Designing a minibinder for a stress responsive A/B barrel domain

The binder covers a mostly helical patch on a bacterial stress responsive A/B barrel domain, where small and hydrophobic residues lie among charged ones, and reaches a neighbouring strand. Structures and binding changes alike come from a computational model that assesses predicted interfaces, and none is measured.

Target sequence: MIKHVVAFRMDKKLSADEKTDAMNKMKSLLEALPPKIDELEAAEVGINFNPTDAAFDVVLTTTHLSKEALGTYAGHPEHLEVLAYIRSVISERIVVDYEVS

Starting binder: QINFESPEDERLYYEAYEIIKEYRLRQGWPLEAITAEQVMWFMRQVRDGKMSPSEITAFMDMQ

Predicted starting complex, target first:
């Protein structure tokens, strides 16, 4: 089983209200994906409540049955449409992929 | 079976496919996860001026 963990920083050009709206929209779009994508077992989005200099704004955790399933999810058109939106509202992302025994 | 609307769409499809394939090989990921639907999505982004071919790998790195 594979966990795909991605953290995002929101684009600094966004106003406070735009940032809040974008984070909520990211959460809604990402968490709606599992019923649309067979290779995506689960998607959970957390919005950070504790802003520090090291803090990112949003975290996504996805679950996949295999590395192949992660690859298929990554290229799935439903995910790509959401990613195109996310690209427009973030300035930075980091990723960790790991196996769960 | 893929039915392209034009020879240009077909050319862009296979151009996008080769970029995606090369990216996956570089990552050590299986090629069988490349789907026609994925490649069509990227082809349409390029055809519609939303993405250049050189931006495909940068977009894939965002996940």
């Amino acid at each position: 089983m594979i966990k795909h963990v991605v953290a995002f920083r929101m684009d600094k050009k966004l106003s406070a209200d735009e940032k809040t709206d974008a984070m909520n929209k990211m959460k809604s779009l990402l968490e709606a994906l599992p019923p649309k994508i067979d290779e995506l077992e689960a998607a959970e989005v957390g919005i950070n409540f504790n802003p520090t200099d090291a803090a990112f704004d949003v975290v996504l955790t996805t679950t996949h049955l295999s590395k192949e399933a992660l690859g298929t999810y990554a290229g799935h058109p439903e995910h790509l449409e959401v990613l195109a939106y996310i690209r427009s509202v973030i300035s930075e992302r980091i990723v960790v992929d790991y196996e769960v025994s | 079976q893929i039915n392209f609307e034009s020879p240009e769409d077909e050319r862009l499809y296979y151009e996008a496919y080769e970029i995606i394939k090369e990216y996956r090989l570089r990552q050590g990921w299986p090629l069988e996860a490349i789907t026609a639907e994925q490649v069509m999505w990227f082809m349409r982004q390029v055809r519609d001026g939303k993405m250049s071919p050189s931006e495909i790998t940068a977009f894939m790195d965002m996940q």

The binder has 63 residues, and every higher-numbered residue below belongs to the target. Each variant is made from the baseline, the best design so far, and compared with it.

It would seem that changing aspartate 61 to asparagine leaves predicted affinity about where it was. This residue, in the binder's third helix, hydrogen-bonds through its backbone to Arg93 on the target's strand. Asparagine keeps that bond, which may be why losing the charge matters little. The baseline stays.

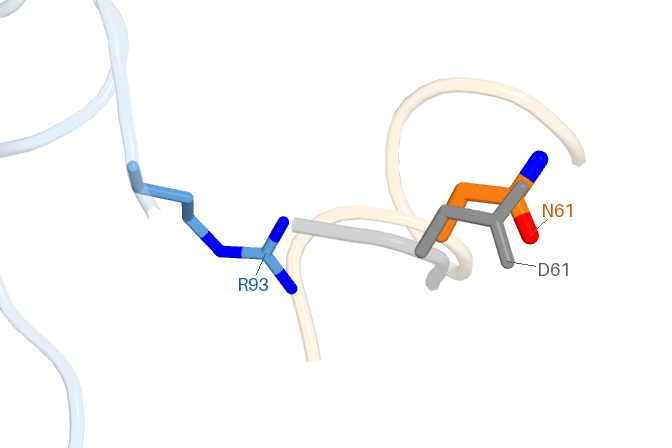
Aspartate 61 to asparagine beside Arg93, with the old side chain in gray, the new one in orange and the target's residues in blue. Throughout, dashed lines are the polar contacts of just the one model drawn; the description keeps to bonds found in a majority of the models.

If alanine 33 is changed to isoleucine, binding is predicted to be better. In the loop before the second helix, alanine only grazes the target's Thr72. Isoleucine rests on Gly71, and the binder's Trp29 gains contact with Lys67 and Gly71. Glycine leaves a helix surface exposed, and a larger hydrophobic side chain plausibly covers it better. This variant becomes the baseline.

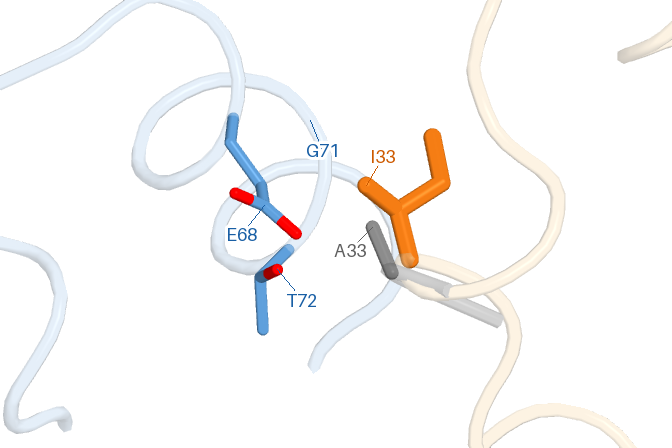
Alanine 33 to isoleucine, with the target's Glu68, Gly71 and Thr72.

The phenylalanine 42 to tyrosine variant is expected to bind better. Either ring lies against the target's Leu80 from the second helix, but with tyrosine the binder's terminal Gln63 also meets Leu80. The added hydroxyl shows no hydrogen bond to the target, so its benefit may be indirect. The edit is carried forward.

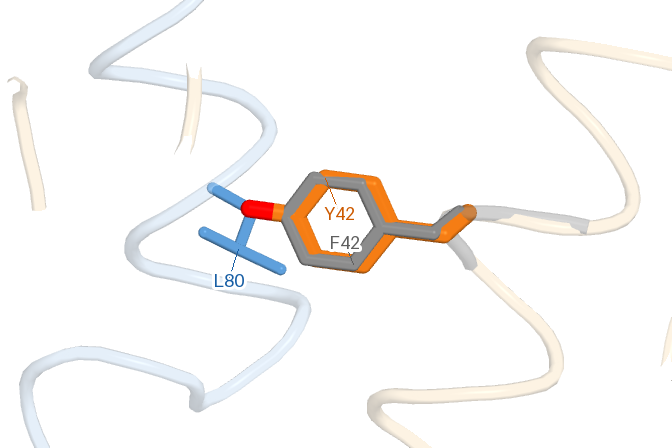
Phenylalanine 42 to tyrosine, with the target's Leu80.

Changing tryptophan 41 to isoleucine appears to leave predicted affinity far lower. From the second helix, tryptophan spreads over the target's Pro77, Leu80 and Glu81 and hydrogen-bonds to Glu81. With isoleucine, the model cannot place the binder reliably. Isoleucine is hydrophobic too, but lacks both the broad ring and its NH donor. The edit is dropped.

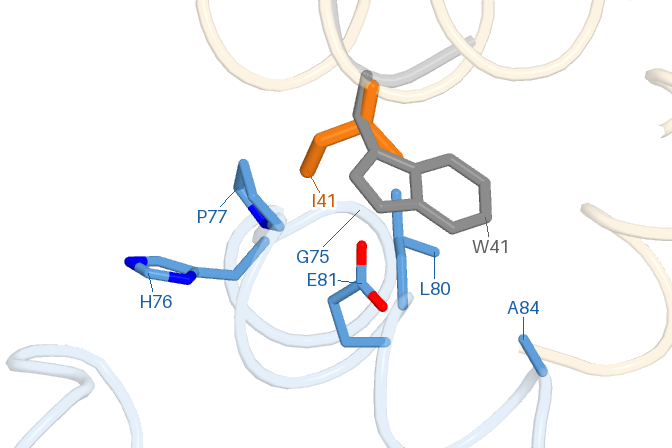
Tryptophan 41 to isoleucine, laid onto the baseline's pose, with the target's Pro77, Leu80, Glu81 and Ala84.

If phenylalanine 59 becomes alanine, modelled binding is poorer. This third-helix ring sits against the target's Leu83, Ala84 and Arg87, whereas alanine merely brushes Arg87. Further off, the binder's Trp29 leaves Lys67 and Gly71, and its Leu31 meets Lys67. A methyl group probably leaves too much of the hydrophobic patch uncovered. The baseline keeps phenylalanine.

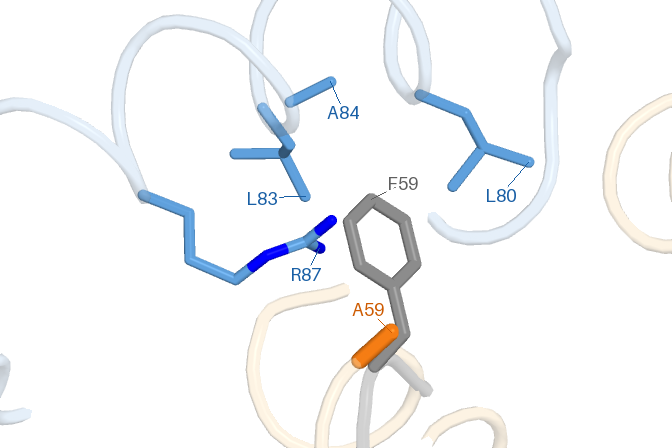
Phenylalanine 59 to alanine, with the target's Leu80, Leu83, Ala84 and Arg87.

The variant combining tryptophan 41 to histidine with methionine 62 to histidine is predicted to bind far worse. In the baseline, Trp41 covers the area around Leu80, while Met62, ending the third helix, lies against Leu83, Arg87 and Arg93 and makes a backbone hydrogen bond to Arg93. The variant has no dependable bound arrangement. Histidine may be too polar for either site, but the two effects cannot be separated. Neither edit is kept.

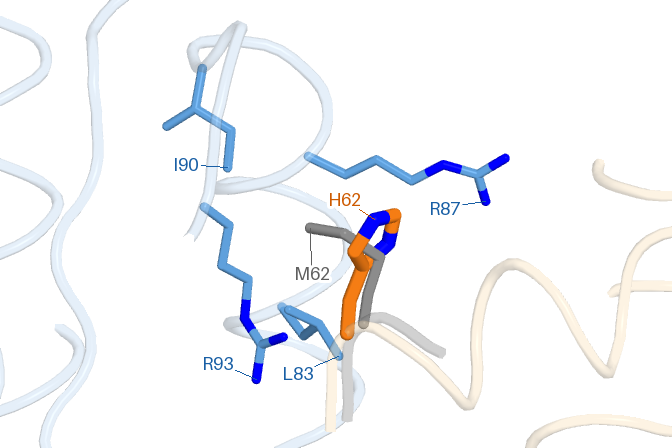
Methionine 62 to histidine, laid onto the baseline's pose, with the target's Leu83, Arg87, Ile90 and Arg93.

It would seem that changing phenylalanine 59 to tyrosine lowers predicted affinity. The ring still meets Leu83, Ala84 and Arg87, and tyrosine adds hydrogen bonds to the target's backbone at Leu80 and Ala84, while the binder's Gln63 loses Leu83. Helical backbone groups generally have partners already, so the new bonds may not repay the cost of burying a hydroxyl. The baseline is unchanged.

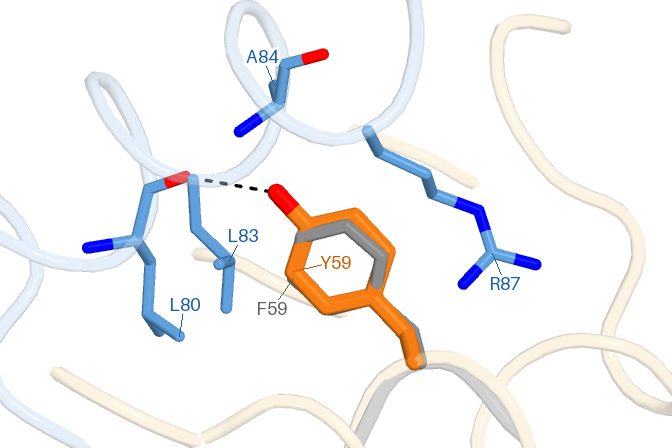
Phenylalanine 59 to tyrosine, with the target's Leu80, Leu83, Ala84 and Arg87.

If glutamine 27 to alanine and glutamate 37 to alanine are made together, computed binding is better. Position 27, in the first helix, has no lasting target contact either way, and position 37, in the second, rests on Pro77 with either side chain. In the binder's loop, Trp29 trades Lys67 for Ala74, and Ile33 leaves Gly71. Alanine favors helices and may suit a nonpolar proline better than a charged residue does, but neither edit can be credited alone. Both enter the baseline.

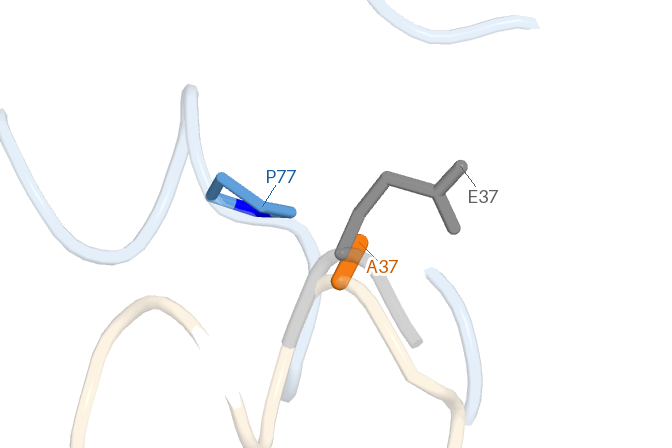
Glutamate 37 to alanine, with the target's Pro77.

The methionine 62 to isoleucine variant is expected to bind worse. Isoleucine retains the contacts with Leu83, Arg87 and Arg93, along with the backbone hydrogen bond. The binder's Gln63 even gains a hydrogen bond to the backbone of Ala74, while Trp29 and Ile33 regain their earlier contacts and Trp29 leaves Ala74. These changes do not explain the loss, though flexible methionine may fit more comfortably than a branched side chain. Methionine stays.

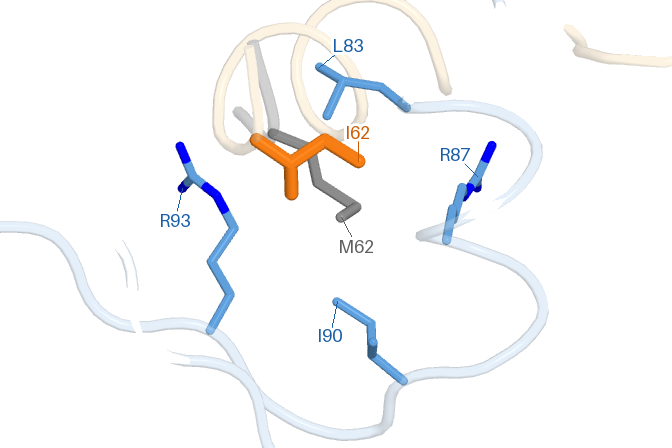
Methionine 62 to isoleucine, with the target's Leu83, Arg87, Ile90 and Arg93.

Changing tryptophan 41 to valine seems to leave modelled affinity far lower. No convincing complex emerges. Valine is smaller still than isoleucine, and presumably can neither span Pro77, Leu80 and Glu81 nor replace the hydrogen bond to Glu81. The edit is discarded.

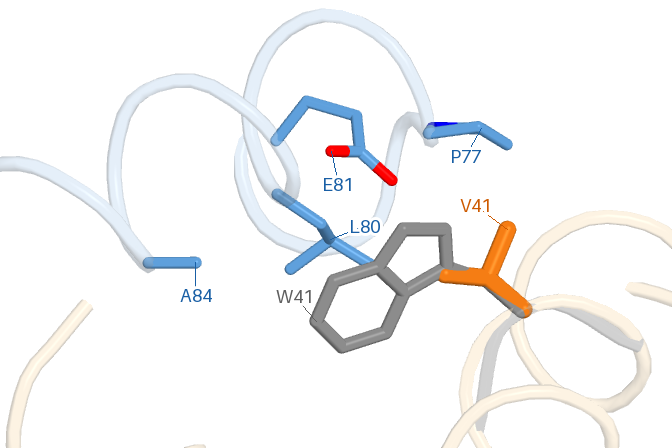
Tryptophan 41 to valine, laid onto the baseline's pose, with the target's Pro77, Leu80, Glu81 and Ala84.

If tyrosine 42 is changed to histidine, binding is predicted to be poorer. Both residues touch Leu80 only lightly here, but the binder's Gln63 loses its own contact with that leucine. Trp29 and Ile33 shift as in the methionine 62 to isoleucine variant, and the binder's Arg24 gains a hydrogen bond to the backbone of Gly71. The smaller ring may support the packing around Leu80 less well. The baseline keeps tyrosine.

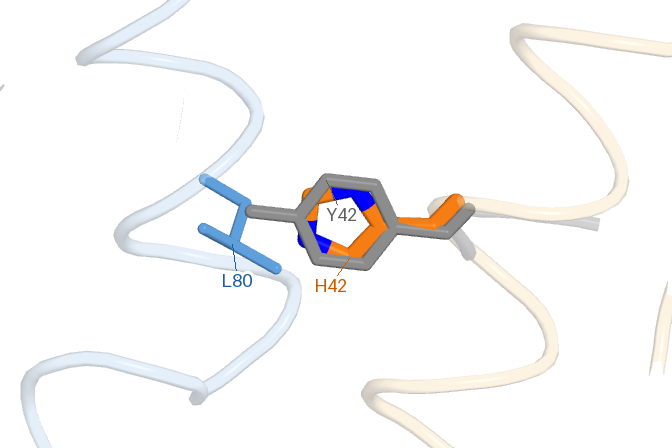
Tyrosine 42 to histidine, with the target's Leu80.

The tryptophan 41 to isoleucine variant, now built with alanines at 27 and 37, is predicted to bind far worse. Again the binder finds no reliable position. The alanines apparently cannot make up for the ring's coverage of Pro77, Leu80 and Glu81 and its hydrogen bond. Tryptophan is retained.

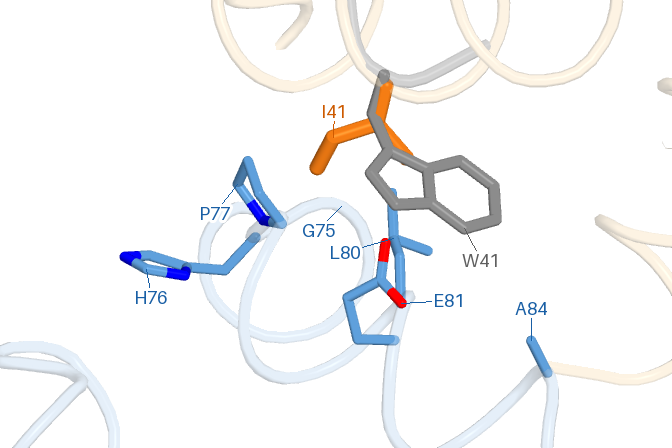
Tryptophan 41 to isoleucine, laid onto the baseline's pose, with the target's Pro77, Leu80, Glu81 and Ala84.

It would seem that changing glutamine 38 to arginine leaves computed affinity far lower. Glutamine, in the second helix, sits against the target's Gly75, and with arginine the binding arrangement becomes uncertain. A glycine lets the two chains approach closely, so there may be no room for a longer, charged side chain. The baseline stands.

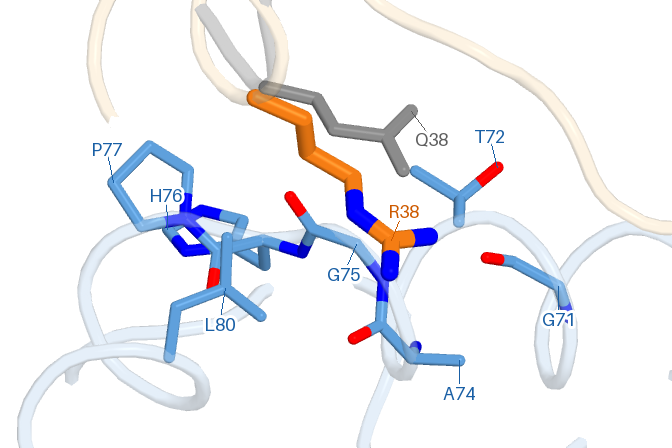
Glutamine 38 to arginine, laid onto the baseline's pose, with Gly75 and the target's nearby Ala74, His76 and Pro77.

If arginine 24 becomes tyrosine, binding is expected to be better. In the baseline, this first-helix arginine has no persistent target contact. Tyrosine skims Gly71 and Gly75, while the binder's Ile33 returns to Gly71 and Trp29 leaves Ala74. A flat ring could suit the shallow surface over two glycines, although such light contact only partly explains the gain. This variant becomes the baseline.

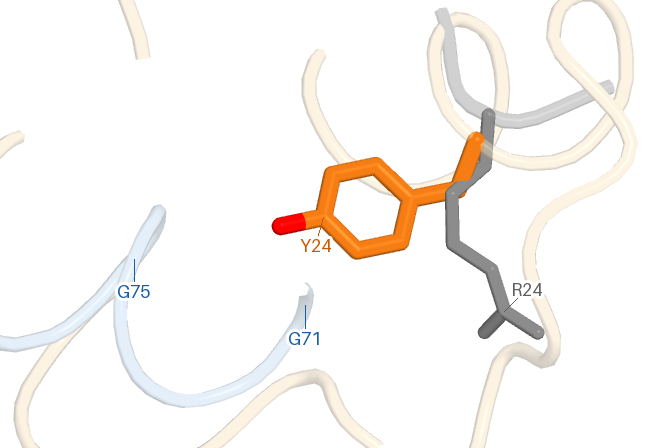
Arginine 24 to tyrosine, with the target's Gly71 and Gly75.

The tyrosine 42 to phenylalanine variant binds far worse in the prediction. The ring remains on Leu80, but the binder's Trp41 loses Pro77 and its Gln63 loses Leu80. Gains elsewhere do not compensate: Tyr24 and Trp29 hydrogen-bond to the target's backbone at Gly71 and Lys67, respectively, and Trp29 meets Ala74. The Gln63 contact comes and goes with tyrosine in each comparison at this position, suggesting that tyrosine helps to seat other binder residues. The edit is not kept.

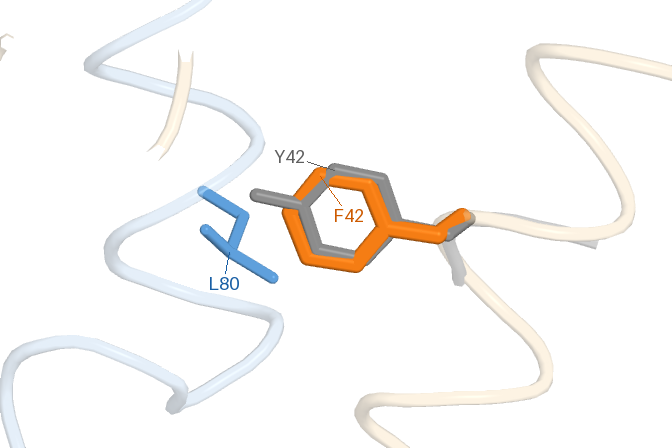
Tyrosine 42 to phenylalanine, with the target's Leu80.

Changing glutamate 55 to arginine appears to leave predicted affinity much where it was. This third-helix glutamate forms a salt bridge with the target's Arg87 in the starting design, but only grazes it in the baseline. Arginine makes no regular contact. Since even a charge reversal is tolerated, the pairing probably contributes little by now. The baseline stays.

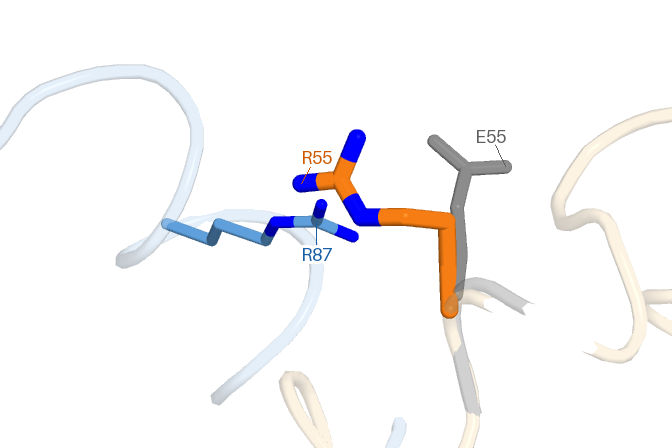
Glutamate 55 to arginine, with the target's Arg87.

The best design overall carries arginine 24 to tyrosine, glutamine 27 to alanine, alanine 33 to isoleucine, glutamate 37 to alanine and phenylalanine 42 to tyrosine. Its interface is modelled with confidence, and it is predicted to bind far better than the starting design.

Final binder: QINFESPEDERLYYEAYEIIKEYYLRAGWPLEIITAAQVMWYMRQVRDGKMSPSEITAFMDMQ

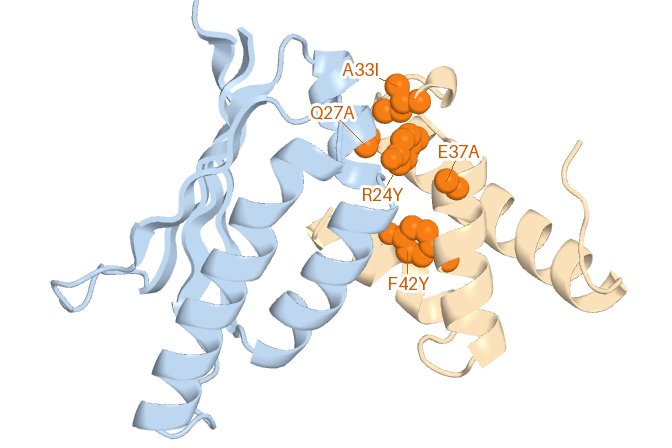
The whole final complex, with the target in pale blue, the binder in pale orange and the side chains that differ from the start as orange spheres.

The predictions favor a binder that covers the target's hydrophobic helical face with large, well-fitted side chains. Position 41 calls for tryptophan, spanning Pro77 to Ala84 and hydrogen-bonding to Glu81. Position 42 prefers tyrosine beside Leu80, while phenylalanine at 59 and methionine at 62 cover Leu83 and the side of Arg87. Around Gly71 and Gly75, the favored residues are isoleucine at 33, tyrosine at 24 and glutamine at 38. Alanines at 27 and 37 help as a pair, and charge at 55 or 61 seems to matter little.

The predictions argue against smaller aliphatic residues at 41, arginine at 38, phenylalanine or histidine at 42, alanine or tyrosine at 59, and isoleucine at 62. Extra hydrogen bonds to the target's backbone appear in several variants predicted to bind worse, so they seem a poor substitute for a good fit on this surface.